The target is a histidine phosphatase family protein from Bacillaceae, possibly a single domain of it: MSIQSLKNGGYIVYFRHGEATVGRDQPFVDFDRCETQRNLNETGRRQAILIGEVFRKESIPLEPFIISSPYCRALNTAKLAFSNKPVRIERSLARVVNLSEYPTITDNEKNQILNDLKRVLEIPTSLGENRVVFGHSFPKGIGLGNIEYMVGVIIKPKGQGKGYEEVDRINFNKYIYS

The starting binder is an antibody Fv: VH: QVQLQESGAEVMKPGASVKISCKATGYSFQLEVFEWMKQRPGGGLEYIGEITLALPLIYYNEKFKGKATFTADTSSNTAYMQLSSLTSEDSAVYYCARRKYFIRYWGQGTTLTVSS VL: DIELTQSPATLSVTPGDSVSLSCRASQSVFHFLHWYQQKSHEPPRLLIKYVITRVSGIPSRFSGSGSGTDFTLSINSVETEDFGMYFCGQNLGSLVTFGGGTKLEIK

The site on the target includes a loop from F28 to D32, mixing aromatic and acidic side chains, a strand carrying R88, and helices bearing R91, R95, E109 and D116. Binder residues are marked heavy or light and numbered sequentially along each chain, not by an antibody scheme. All structures and binding outcomes here are computed, not measured. Each design is compared with the parent sequence, meaning the best so far.

## Design 1

Does K to R at light position 49 improve predicted affinity? No, it holds steady. Light K49, a framework residue, forms salt bridges with target D30 and D32, while arginine bridges only to D30. Keeping a positive charge beside this acidic pair appears sufficient, and the parent sequence stays.

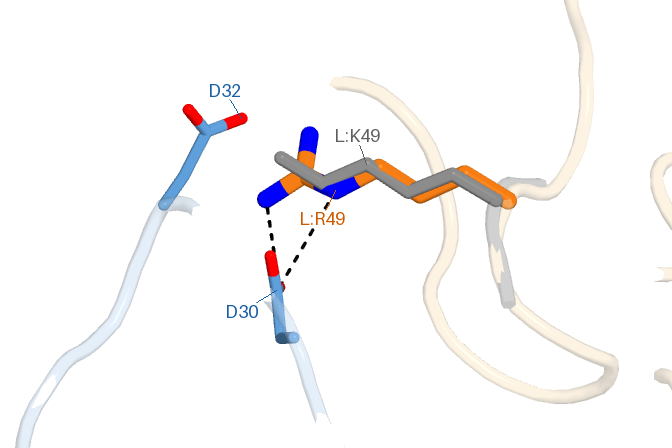
Light K to R at position 49 beside target D30 and D32, with the old side chain gray, the new one orange and the target's residues blue. Here and below, any dashes link polar atoms that lie close in one sampled model; some don't hold up in repeat predictions, and the text doesn't count them.

## Design 2

Do Q to Y at light position 27 and I to S at light position 52 improve modelled binding? No, they cause a large regression and are dropped. Light Q27 in CDR-L1 only grazes target N108, E109 and Q112, whereas light I52 in CDR-L2 rests against target F28. The variant has no reliable pose. Losing hydrophobic cover for F28 is a plausible cause, but the bulky tyrosine could also be responsible.

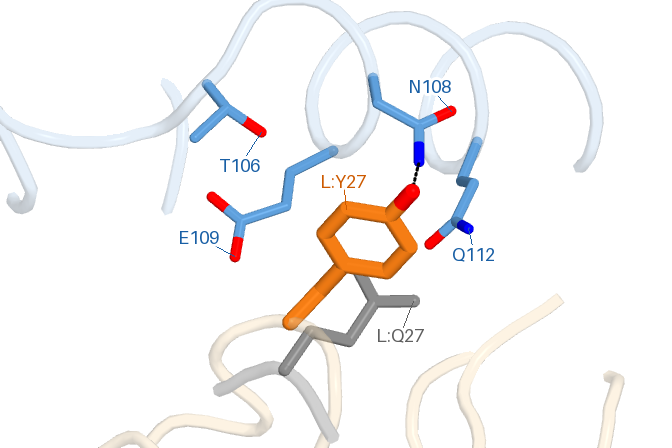
Light Q to Y at position 27, with target T106, N108, E109 and Q112.

## Design 3

True or false: S to Y at light position 28 and S to R at light position 94 change predicted binding very little? True. Light 28 stays at the fringe, near target E109. In CDR-L3, light S94 hydrogen-bonds to target D116; arginine instead forms a salt bridge with target E90 and a backbone hydrogen bond to R91, but sits near the like-charged R88. Heavy K100 gains a salt bridge to target D32, while heavy L31 and T52 lose their contacts with target R88. Gains and losses seem to cancel, and neither edit is kept.

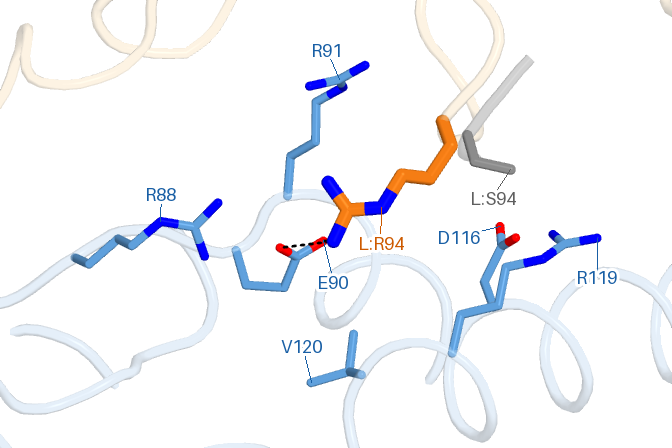
Light S to R at position 94, with target R88, E90, R91, D116, R119 and V120.

## Design 4

How would you characterise the outcome of Y to W at light position 50 with I to G at light position 52? Predicted binding is severely impaired, so the parent sequence stays. These CDR-L2 residues cover the target's loop, light Y50 against D30 and F31 and light I52 against F28. No dependable complex emerges for the variant. Tryptophan may crowd the loop, and glycine leaves no side chain to meet F28, but their effects cannot be separated.

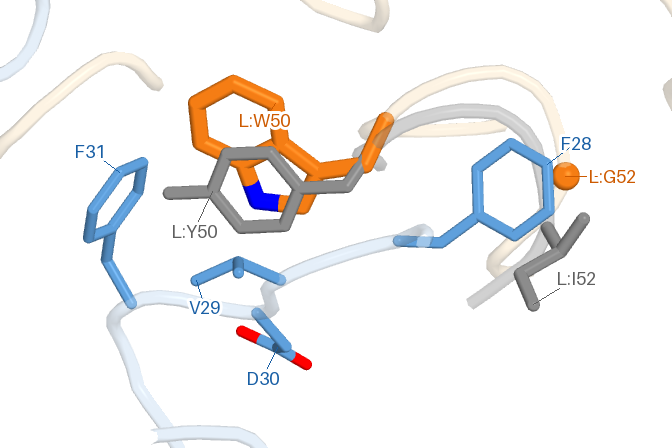
Light Y to W at position 50 and I to G at position 52, with target F28, V29, D30 and F31.

## Design 5

Are Y to V at light position 50 and N to R at light position 91 tolerated? No, much predicted affinity is lost, and both are discarded. Valine lacks the ring that lies on target D30 and F31. Light N91 in CDR-L3 makes a backbone hydrogen bond to target R91, so arginine here would bring two positive charges together. Either could matter, and the pose is too uncertain to say which.

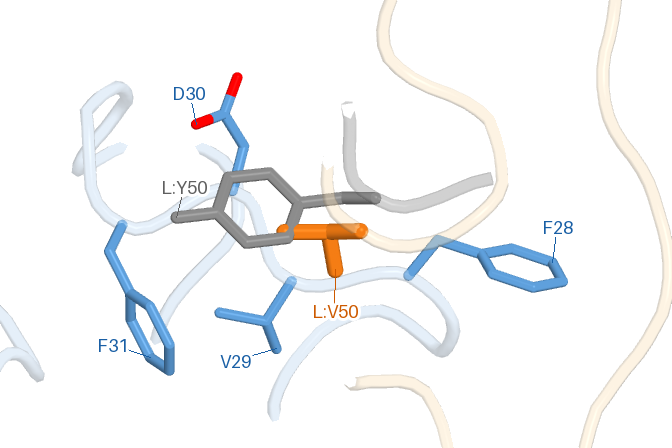
Light Y to V at position 50, with target F28, V29, D30 and F31.

## Design 6

With Y to E at light position 50 alone, is less predicted affinity retained? Yes, far less, and the edit is dropped. The model cannot place this variant with confidence. Glutamate removes an aromatic partner for target F31 and would put negative charge beside target D30. Together with the tryptophan and valine designs, this suggests that the position suits tyrosine's particular size and shape, though only here is the edit isolated.

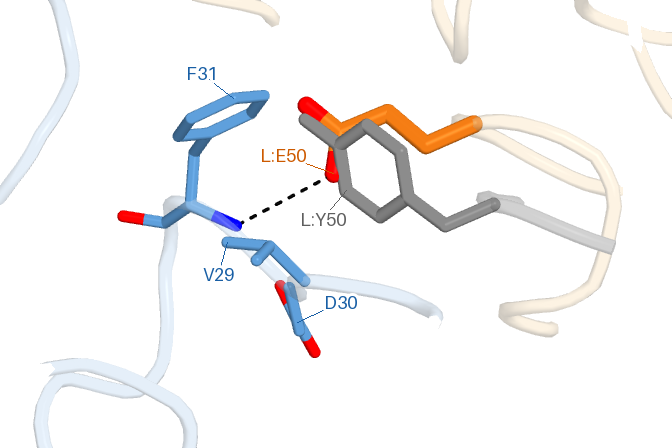
Light Y to E at position 50, with target V29, D30 and F31.

## Design 7

Can you tell whether I to L at light position 52 and G to T at light position 93 raise predicted affinity? They do, and this becomes the parent sequence. Leucine preserves the hydrophobic contact with target F28. Threonine in CDR-L3 keeps glycine's backbone hydrogen bond to target R91 and adds packing against target Q112. In CDR-H3, heavy K100, Y101 and F102 gain contacts with target D32, P70 and A94, respectively. The fit seems closer overall, though neither edit can take sole credit.

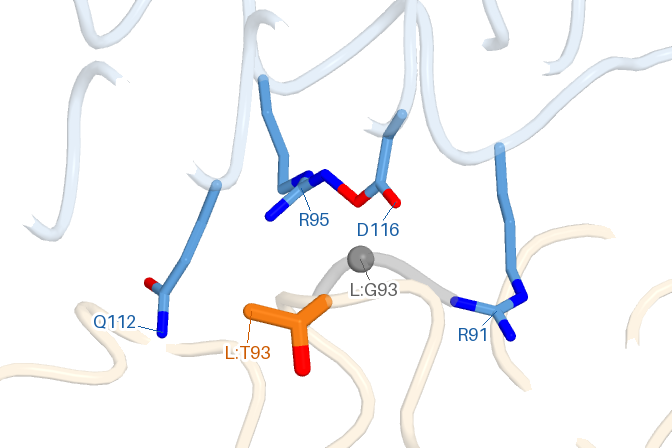
Light G to T at position 93, with target R91, R95, Q112 and D116.

## Design 8

Does L to F at light position 92 represent an improvement in modelled binding? Yes, a large one, and it is carried forward. Leucine at this CDR-L3 position packs against target R95 and hydrogen-bonds to it through the backbone. Phenylalanine keeps both contacts and also reaches target E109 and I113. Nearby, light F30 gains target E109 and light F32 gains target R95. The larger ring probably fills space between the helices, against isoleucine and the nonpolar stems of the charged residues.

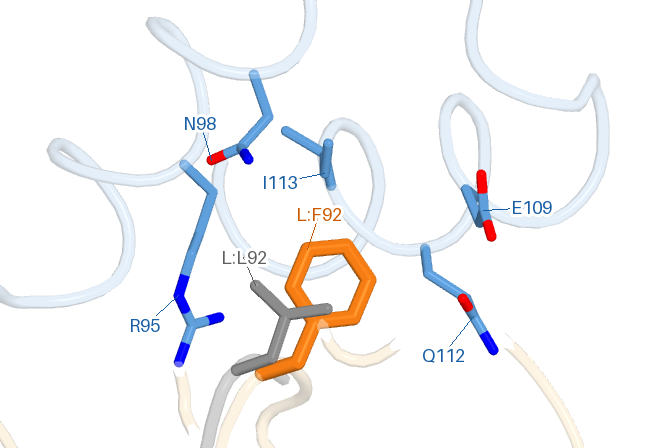
Light L to F at position 92, with target R95, N98, E109, Q112 and I113.

## Design 9

True or false: A to L at heavy position 54 and F to S at light position 30 leave predicted binding much as it is? False; it deteriorates, and neither is kept. Heavy A54 in CDR-H2 sits against target R88, whereas leucine merely brushes target F65. Light F30 in CDR-L1 packs against target N98, I105 and E109, but serine makes no lasting contact. Light F92 also trades target I113 for N98. Removing the ring is a likely cost, although the heavy edit may contribute.

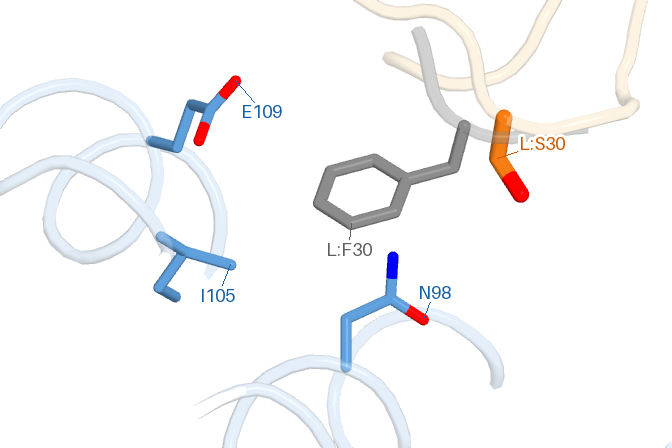
Light F to S at position 30, with target N98, I105 and E109.

## Design 10

What is the binding outcome of A to I at heavy position 54? Predicted binding is essentially unchanged, and the parent sequence stays. Isoleucine exchanges alanine's contact with target R88 for one with target F65, apparently an even trade. The position can therefore accommodate at least one larger hydrophobic side chain.

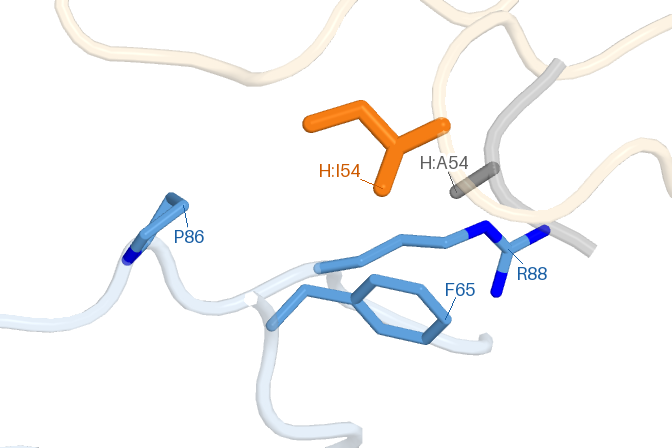
Heavy A to I at position 54, with target F65, P86 and R88.

## Design 11

Are A to P at heavy position 54 and V to Y at light position 96 tolerated without loss of affinity? No, predicted affinity falls sharply, and both are dropped. Heavy A54 meets target R88, and light V96 in CDR-L3 lies just within reach of target R91. The variant yields no trustworthy pose. Proline could distort CDR-H2, or tyrosine could crowd the space around R91.

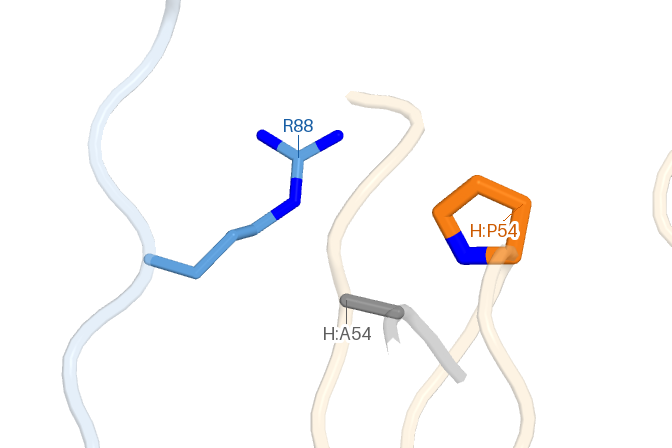
Heavy A to P at position 54 near target R88, with the variant laid onto the earlier design's pose.

## Design 12

With E to Q at heavy position 50 and A to Q at heavy position 54, does the binder retain less predicted affinity? Yes, much less, so the parent sequence stays. Heavy E50 in CDR-H2 forms a salt bridge with target R91, while the similarly sized but neutral glutamine scarcely meets it. Heavy Q54 loses the contact with target R88 and finds no stable replacement. The missing charge is a likely explanation, though it is not tested alone.

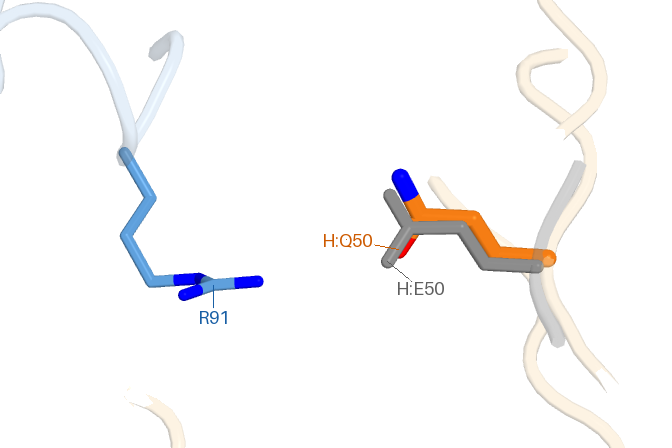
Heavy E to Q at position 50, with target R91.

## Design 13

Do E to N at heavy position 32 and N to L at light position 91 improve predicted affinity? No, it drops steeply, and both are discarded. Heavy 32 in CDR-H1 has no persistent target contact in either form. Light N91 makes backbone hydrogen bonds to target R91 and R95, and leucine keeps only the first. A nonpolar side chain may suit these arginines poorly, but the contacts alone hardly explain so large a loss.

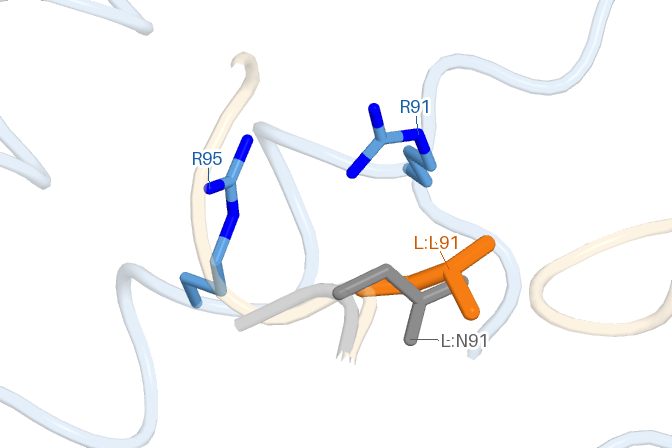
Light N to L at position 91, with target R91 and R95.

## Design 14

Is the design with H to F at light position 31 and N to D at light position 91 an improvement? Yes, predicted binding improves, and it becomes the parent sequence. In CDR-L1, histidine packs only against target F28, while phenylalanine covers target F28, V29 and F31. Aspartate, about the size of asparagine, forms a salt bridge with target R91 and keeps the backbone hydrogen bond to R95. Both edits suit their surroundings and may share the gain. It comes despite light T93 losing its backbone bond to target R91 and the positive heavy R104 now lying near that arginine.

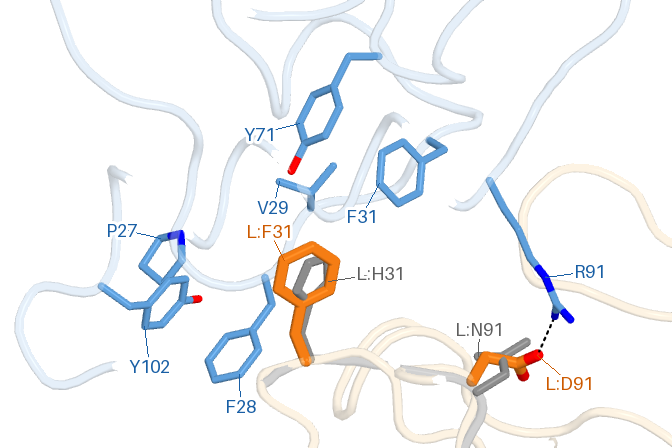
Light H to F at position 31 and N to D at position 91, with target P27, F28, V29, F31, Y71, R91 and Y102.

## Design 15

True or false: S to N at light position 28 and F to Y at light position 92 have little effect on modelled binding? False; it deteriorates greatly, and neither is kept. Light 28 only skims target E109 before and after. Light Y92 holds on to target R95 but loses E109 and I113. Light F30 also loses target Y102 and E109, and light Q27 its hydrogen bond to target N108. The added hydroxyl may fit poorly where phenylalanine is snug, although the other edit cannot be excluded.

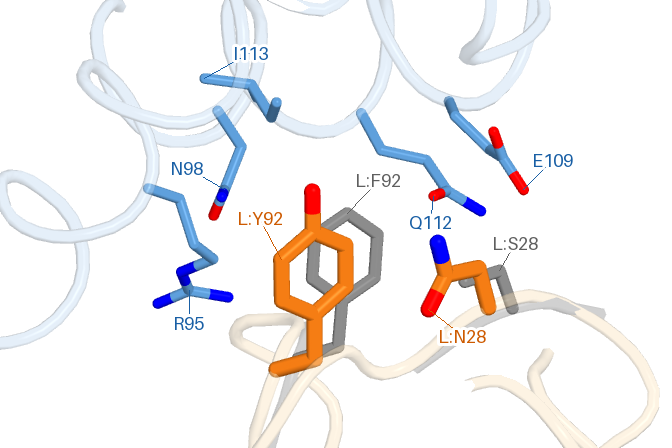
Light F to Y at position 92 and S to N at position 28, with target R95, N98, E109, Q112 and I113.

## Design 16

How would you characterise A to V at heavy position 54 with D to Y at light position 91? Predicted binding is strongly impaired, and the parent sequence stays. Valine keeps the contact alanine now makes with target F65 but loses target R88. Tyrosine gives up aspartate's salt bridge to target R91 and its backbone bond to R95, making only glancing contact with either. Since isoleucine is tolerated at heavy 54 in an earlier parent sequence, light 91 is the likelier cause.

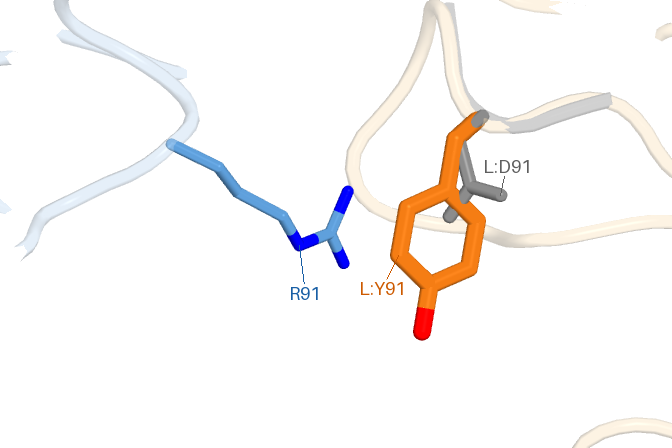
Light D to Y at position 91, with target R91.

## The resulting binder

Design 14 is the best overall, with a confidently modelled interface and far better predicted binding than the start: VH: QVQLQESGAEVMKPGASVKISCKATGYSFQLEVFEWMKQRPGGGLEYIGEITLALPLIYYNEKFKGKATFTADTSSNTAYMQLSSLTSEDSAVYYCARRKYFIRYWGQGTTLTVSS VL: DIELTQSPATLSVTPGDSVSLSCRASQSVFFFLHWYQQKSHEPPRLLIKYVLTRVSGIPSRFSGSGSGTDFTLSINSVETEDFGMYFCGQDFTSLVTFGGGTKLEIK

All its retained edits are in the light chain: H to F at position 31, I to L at 52, N to D at 91, L to F at 92 and G to T at 93.

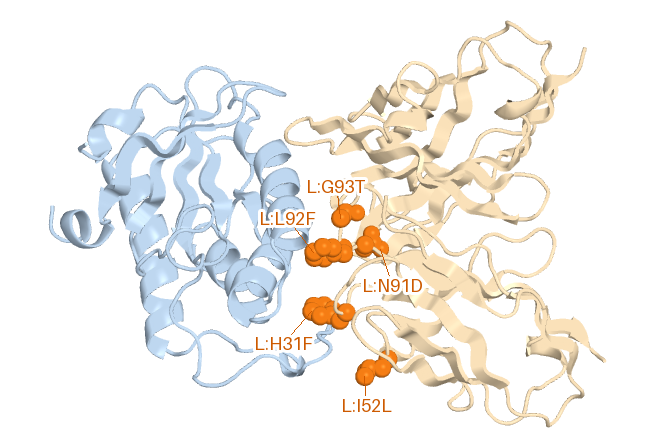
The whole final complex, with the target pale blue, the binder pale orange and side chains that differ from the start as orange spheres.

The predictions favor acidic side chains around target R91, supplied by heavy E35, heavy E50 and light D91, with heavy F102 packed against it. They favor aromatic and hydrophobic cover for the target's F28 to F31 loop from light F31, F32, Y50, V51 and L52, and positive charge beside target D30 and D32 from light K49 and heavy K100. Against the target's helices, phenylalanine at light 92 gives the clearest single gain, supported by light F30 and T93.

Designs fare worse in the predictions when they replace light Y50, put a small polar residue or glycine at light 52, remove the ring at light 30, add a hydroxyl at light 92, neutralise heavy E50, or place a bulky or positive residue at light 91. Apart from glutamate at light 50, these warnings come from paired edits and are correspondingly less certain.